# Substitutions in a minibinder against a DUF3783 protein

The target is a bacterial DUF3783 domain-containing protein.

Target sequence: MDTSPRIYYWGFTPEELLLLDAFLQELSAPQSLVIEPEHAHLTVHEILFSEKKAGEELVPDEKVMLFFNVPAELIQQIMKGAKTRDVPRPIYAMVTKENIAWKFSDLVDHLKKEHEFMQRRFSGRKENGEGH

Starting binder sequence: QDFRTYLASAVFVVMRYVNDDVEDEELFDEFFELYAAVTNDEEADEEELREKFEELLERVEELAEELEEQ

Every structure and binding effect here is a computational prediction, not a measurement.

## Trial 1

Binder Asp20 makes a backbone hydrogen bond to target Arg89. Is p.Asp20Glu a good or bad idea for binding?

Neither: predicted binding holds steady, and the starting design remains the incumbent, the best so far. Glu20 rests against Arg89 and forms a salt bridge, suggesting that either acidic side chain fits.

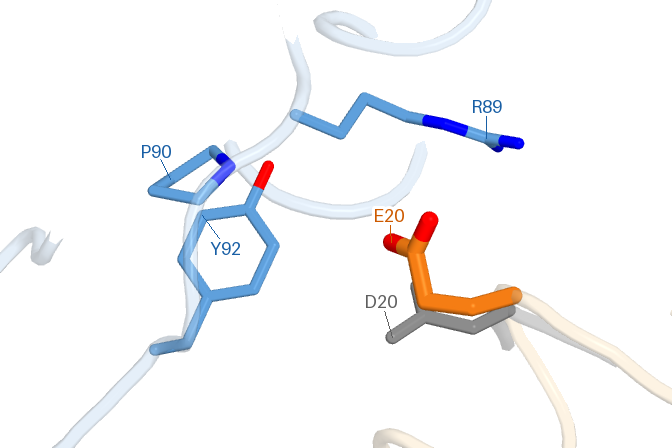
Binder p.Asp20Glu, with the old side chain gray, the new one orange, and target Arg89, Pro90 and Tyr92 blue. Throughout, dashed lines are the polar contacts of just the one model drawn; the discussion ignores those that don't recur across predictions.

## Trial 2

Binder Gln1 grazes target Glu98. How is binding affected by p.Gln1Glu?

Hardly at all in the prediction, so the incumbent stays. Glu1 finds no lasting partner, and this terminus probably contributes little.

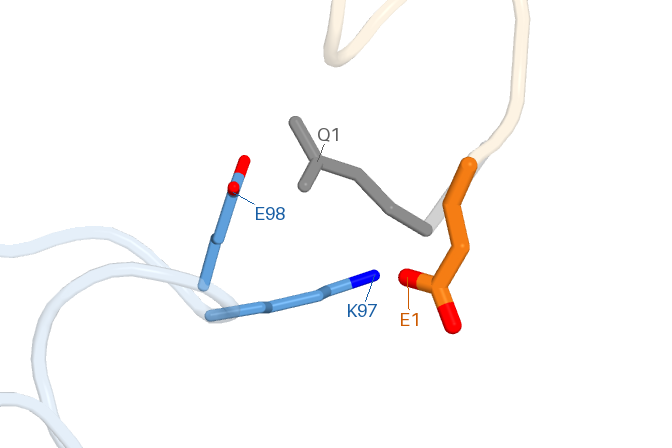
Binder p.Gln1Glu with target Lys97 and Glu98.

## Trial 3

Binder Tyr17 lies against target Met118 and Phe122, and binder Glu68 against target Ser123 and Gly124. How does a variant with p.Tyr17Met and p.Glu68Leu compare with the incumbent?

It is predicted to bind more weakly and is dropped. Met17 keeps both partners, Leu68 only brushes target Arg125, and the binder shifts. Losing either the aromatic ring or the loop contacts could be responsible.

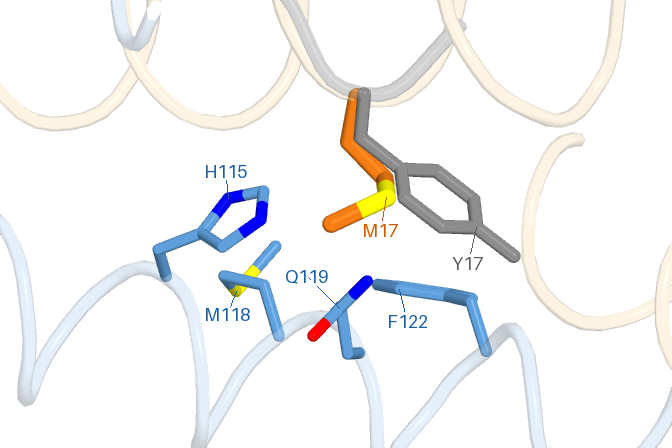
Binder p.Tyr17Met with target His115, Met118, Gln119 and Phe122.

## Trial 4

Binder Asp21, in helix 1, hydrogen-bonds to target Gln119. True or false: would p.Asp21Asn outperform the incumbent?

True: it is predicted to bind better and becomes the incumbent. Asn21 only grazes Gln119, but binder Tyr17 now reaches that residue, and binder Asn19 gains a backbone hydrogen bond to target Arg89. Removing the charge may help its neighbors settle.

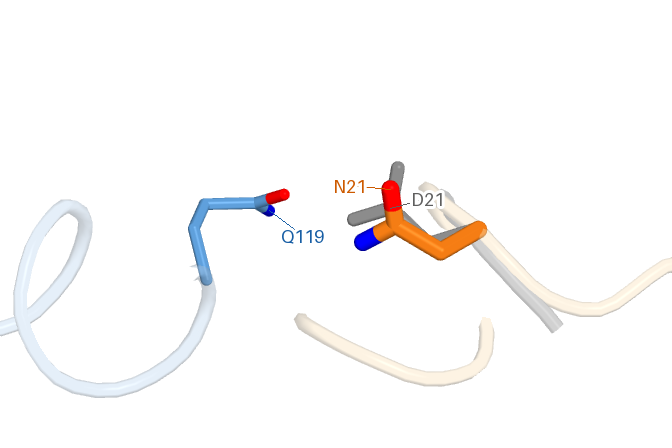
Binder p.Asp21Asn with target Gln119.

## Trial 5

Binder Asn21 brushes target Gln119, and binder Tyr35 rests on target Met94. Will p.Asn21Gly with p.Tyr35His engage the target more strongly?

No, far less strongly in the model, and the incumbent stays. His35 keeps Met94, but Gly21 has no steady partner. The binder moves, and its Arg16 loses target Ile91, Tyr92 and Glu114. Glycine may loosen the end of helix 1, or histidine may cover the methionine poorly.

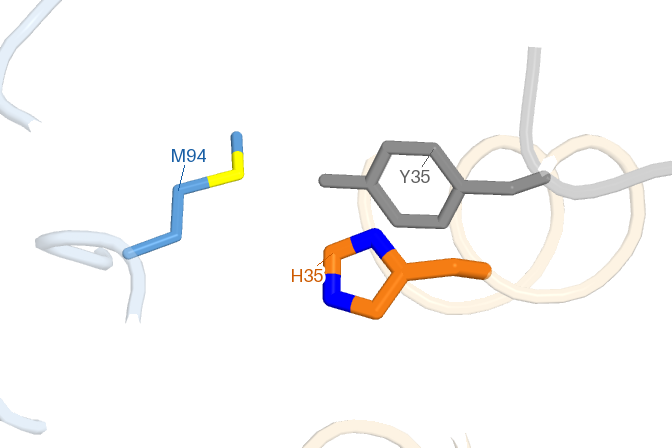
Binder p.Tyr35His with target Met94.

## Trial 6

Binder Arg16 contacts target Ile91 and Tyr92, hydrogen-bonds to the latter's backbone and salt-bridges target Glu114. Binder loop residue Val22 has no steady partner. Is p.Arg16Ser with p.Val22Leu beneficial, detrimental or neutral?

Detrimental, as predicted, so neither is kept. Ser16 merely grazes target Met79, and Leu22 remains unengaged. Binder Asp20 loses a salt bridge to target Arg89, while binder Glu25 gains one to target Lys80. The cost could come from lost polar contacts or from the altered loop.

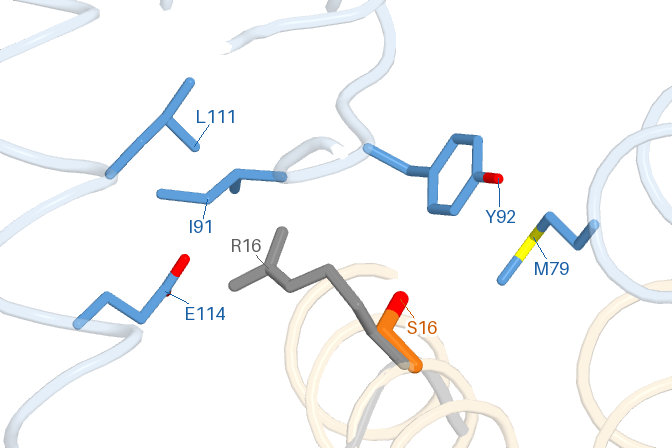
Binder p.Arg16Ser with target Met79, Ile91, Tyr92 and Glu114.

## Trial 7

Binder Leu57, in helix 3, touches target Phe122. Is p.Leu57Tyr a good or bad idea?

Neither: computed binding is about level, and the incumbent stays. Tyr57 keeps Phe122 and adds packing and a hydrogen bond with target Arg121. That bond may simply replace one with water.

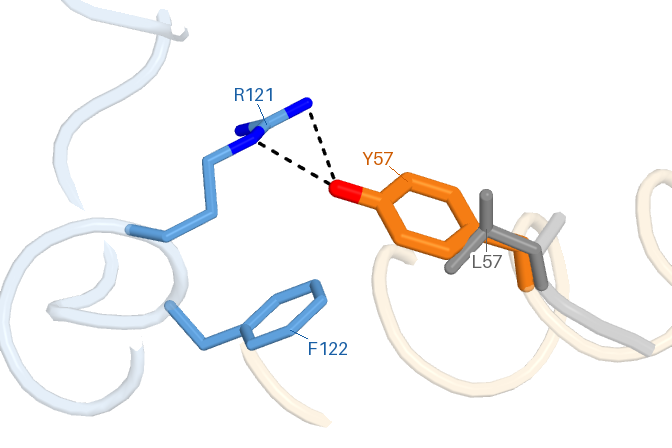
Binder p.Leu57Tyr with target Arg121 and Phe122.

## Trial 8

Binder Phe12 nestles against target Met79, Tyr92 and Met94, while binder Glu25 skims target Lys80. How is binding affected by p.Phe12Leu with p.Glu25Gln?

Very negatively, the model predicts, and both are discarded. The binder cannot be placed reliably, so its new contacts are unknown. Losing the well-packed ring is a plausible cause, though it is not tested alone.

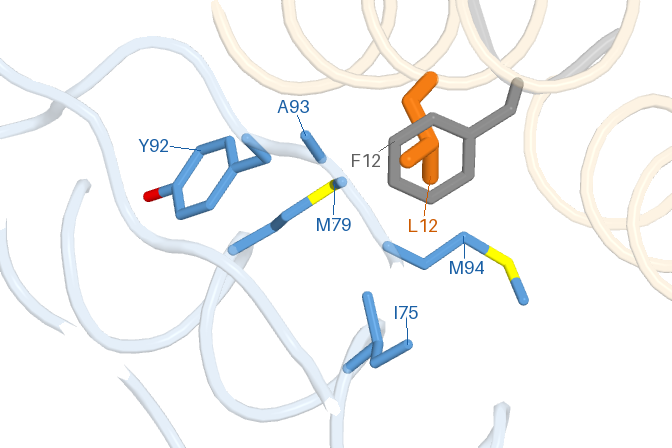
Binder p.Phe12Leu with target Met79, Tyr92 and Met94.

## Trial 9

Binder Val14 touches target Met118, and binder Phe32 lies along target Ala72, Glu73 and Gln76. How does a variant with p.Val14Met and p.Phe32Tyr compare with the incumbent?

It is predicted to bind more tightly, and both substitutions carry forward. Met14 spans target Met118 and Phe122, while Tyr32 keeps the same partners. Binder Phe12 gains target Phe67 and Ile75, though some hydrogen bonds elsewhere disappear. Methionine's reach may improve nonpolar packing, or tyrosine may suit its partly polar surroundings.

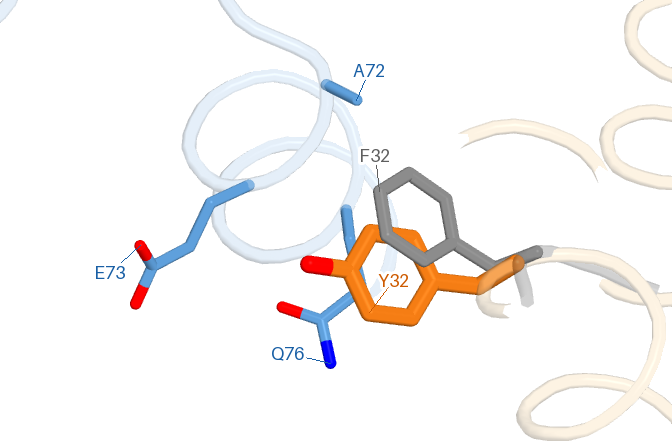
Binder p.Phe32Tyr with target Ala72, Glu73 and Gln76.

## Trial 10

Binder Asn19 sits against target Met79 and Lys83, with backbone-mediated hydrogen bonds to both. Will p.Asn19Tyr engage the target more strongly?

No, less strongly in the prediction, so Asn19 stays. Tyr19 additionally touches target Arg89 and Tyr92 but makes neither bond, and binder Phe12 and Met15 lose target Met79. The bulky ring probably disturbs nearby packing.

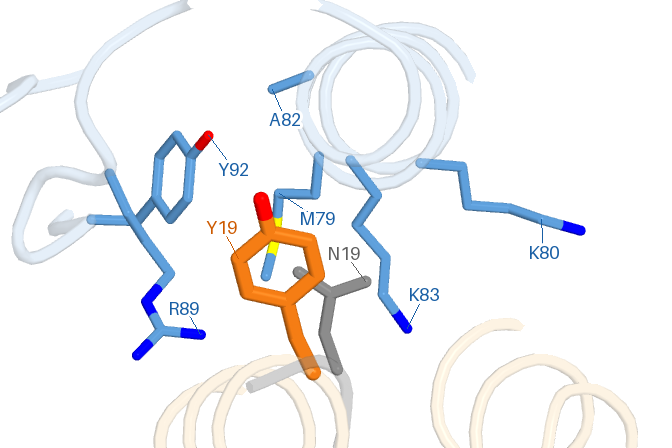
Binder p.Asn19Tyr with target Met79, Lys83, Arg89 and Tyr92.

## Trial 11

Binder Phe12 sits among target Phe67, Ile75, Met79, Tyr92, Ala93 and Met94. Binder Val13 meets target Glu114 and Met118. Is p.Phe12Leu with p.Val13Ala beneficial, detrimental or neutral?

Strongly detrimental to predicted binding, and the incumbent stays. Leu12 retains only the target strand from Tyr92 to Met94, Ala13 scarcely reaches its partners, and binder Arg16 loses its bonds to target Tyr92 and Glu114. The smaller side chains likely leave the interface underfilled.

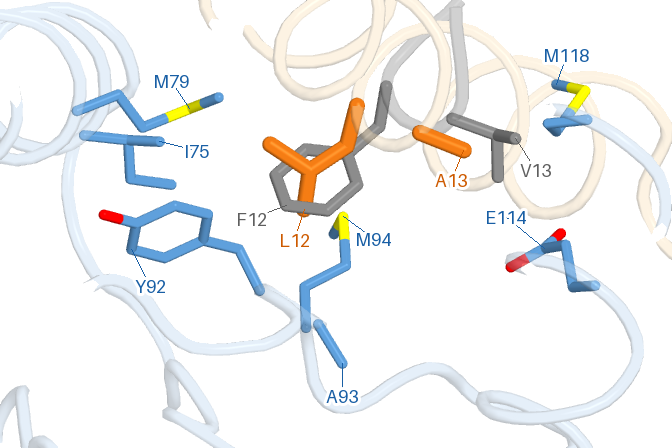
Binder p.Phe12Leu and p.Val13Ala with target Met79, Tyr92, Met94, Glu114 and Met118.

## Trial 12

Binder Thr5 grazes target Lys97, while binder Arg16 holds target Ile91, Tyr92 and Glu114. True or false: would p.Thr5Asp with p.Arg16Ser outperform the incumbent?

True: predicted binding improves, and this variant becomes the incumbent. Asp5 salt-bridges Lys97, while Ser16 only brushes target Met79 and Tyr92. The new charge pair may help, but neither substitution is isolated. Since Ser16 also appears in trial 6, the arginine's contacts seem dispensable in some settings.

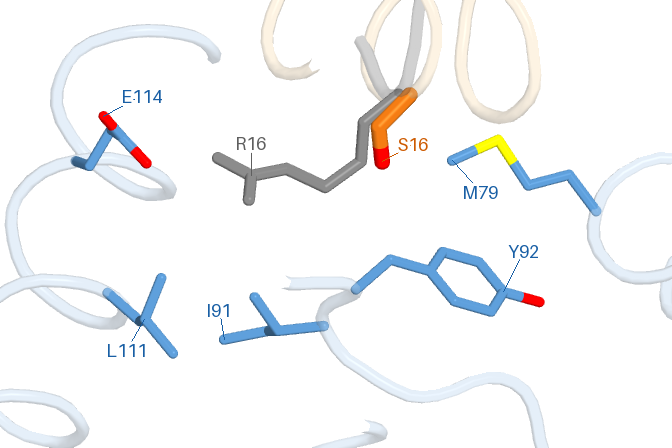
Binder p.Arg16Ser with target Met79, Ile91, Tyr92 and Glu114.

## Trial 13

Binder Asn19 hydrogen-bonds with target Met79 and Lys83, and binder Asp20 salt-bridges target Arg89. Is p.Asn19Tyr with p.Asp20Tyr a good or bad idea?

A bad idea: predicted binding drops sharply, and neither is kept. Tyr19 bonds to the target backbone at Met79, Lys80 and Lys83, and Tyr20 at Arg89 and Pro90. These bonds apparently cannot offset the added bulk and lost salt bridge.

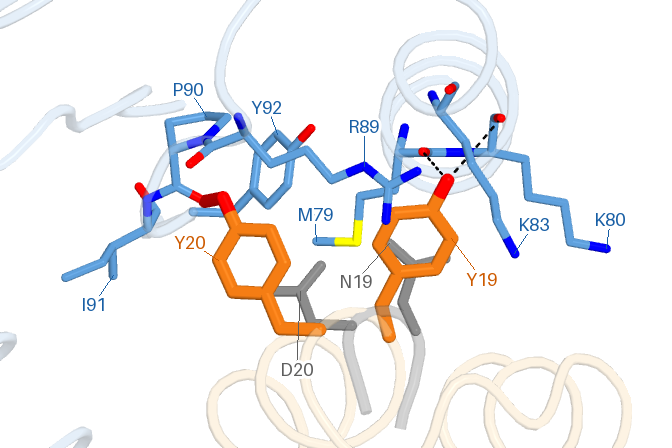
Binder p.Asn19Tyr and p.Asp20Tyr with target Met79, Lys80, Lys83, Arg89 and Pro90.

## Trial 14

Binder Met15 touches target Met79, and binder Phe28 covers target Gln76, Met79 and Lys80. How is binding affected by p.Met15Glu with p.Phe28Leu?

Very negatively in the model, so the incumbent stays. Glu15 salt-bridges target Arg89, Leu28 only skims target Lys83, and the displaced binder loses its bridge to target Lys97. Stripping nonpolar cover from around Met79 is a likely cause.

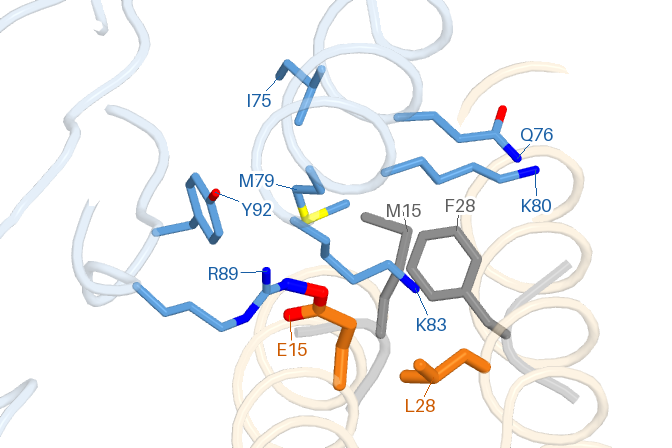
Binder p.Phe28Leu and p.Met15Glu with target Gln76, Met79, Lys80, Lys83 and Arg89.

## Trial 15

Binder Asp20 pairs its charge with target Arg89. Will p.Asp20Tyr alone engage the target more strongly?

No, predicted binding is far weaker, and Asp20 stays. Tyr20 contacts target Lys83, Arg89 and Tyr92, hydrogen-bonding to the last, while binder Glu25 loses its bridge to target Lys80. Given the earlier tolerance of glutamate, negative charge probably matters here.

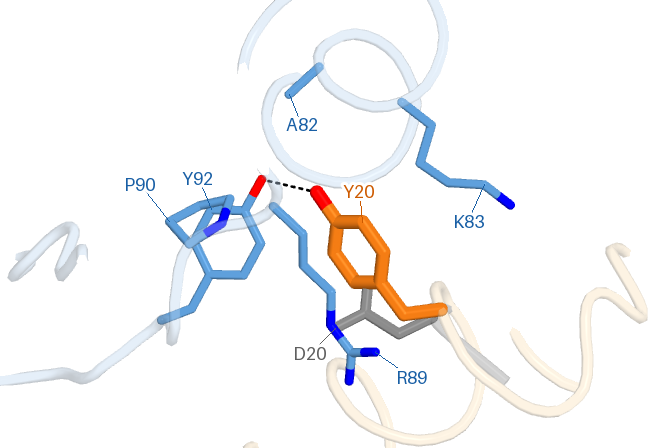
Binder p.Asp20Tyr with target Lys83, Arg89 and Tyr92.

## Trial 16

Binder Phe12 occupies the pocket around target Met79 and Tyr92, and binder Val60 touches target Phe122. Is p.Phe12Trp with p.Val60Trp beneficial, detrimental or neutral?

Strongly detrimental in the prediction, and both are discarded. Trp12 bonds to the Tyr92 backbone but loses Met79. Trp60 keeps Phe122, which binder Glu61 no longer touches. Either large ring may crowd the interface.

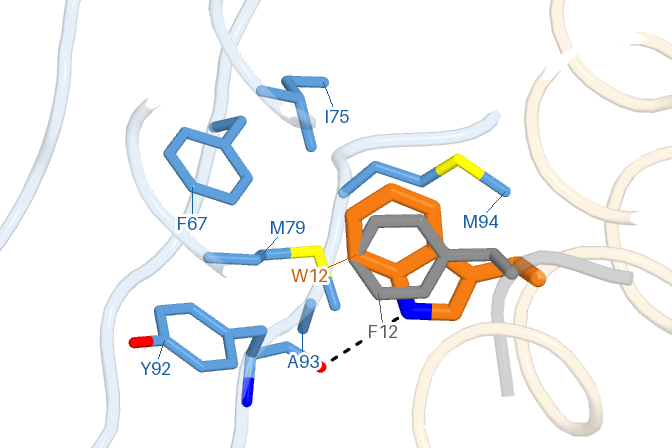
Binder p.Phe12Trp with target Phe67, Ile75, Met79, Tyr92 and Met94.

## Trial 17

Binder Ser16 brushes target Met79 and Tyr92, and binder Ala64 meets target Phe122. Will p.Ser16Leu with p.Ala64Leu engage the target more strongly?

No, far less strongly as modelled, and the incumbent stays. Both leucines lie against those same partners, but binder Asp5 loses its bridge to target Lys97, and binder Asn19 its bond to Met79. Extra bulk at either site may pry other contacts apart.

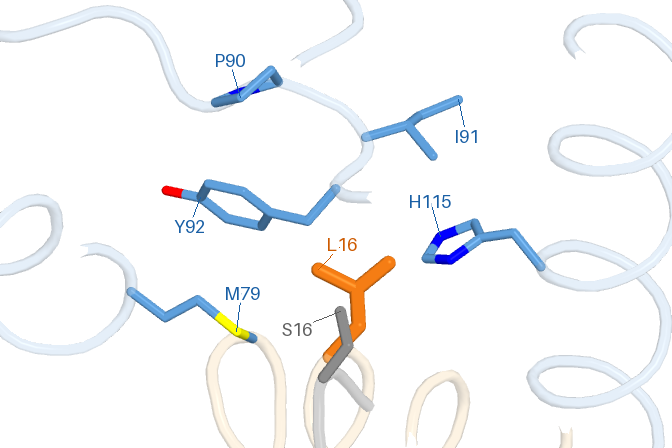
Binder p.Ser16Leu with target Met79, Ile91 and Tyr92.

## The best design and what the target favors

The best design comes from trial 12 and is predicted to bind far better than the start. It carries p.Thr5Asp, p.Val14Met, p.Arg16Ser, p.Asp21Asn and p.Phe32Tyr.

Final binder sequence: QDFRDYLASAVFVMMSYVNDNVEDEELFDEFYELYAAVTNDEEADEEELREKFEELLERVEELAEELEEQ

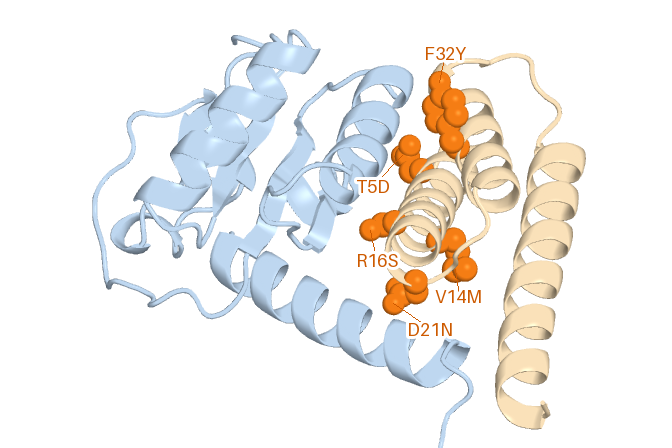
The final complex, with the target pale blue, the binder pale orange and side chains that differ from the start as orange spheres.

The predictions favor a nonpolar center: binder Phe12 between the target's Ile75–Met79 helix segment and Tyr92–Met94 strand, with binder Met15 and Phe28 covering Met79 and binder Tyr32 and Tyr35 alongside. Binder Val13, Met14, Tyr17, Val60 and Ala64 cover a second patch at target Met118 and Phe122.

Around these patches, they favor acidic binder residues at positions 5, 20 and 25, facing target Lys97, Arg89 and Lys80 respectively, and asparagines at 19 and 21. Single substitutions support the choices at 19, 20 and 21; the rest is inferred from contacts and paired changes.

They disfavor tyrosine at binder positions 19 and 20, along with combinations that resize Phe12, strip the cover from target Met79 or enlarge positions 16 and 64 together. Extra contacts alone do not ensure better predicted binding.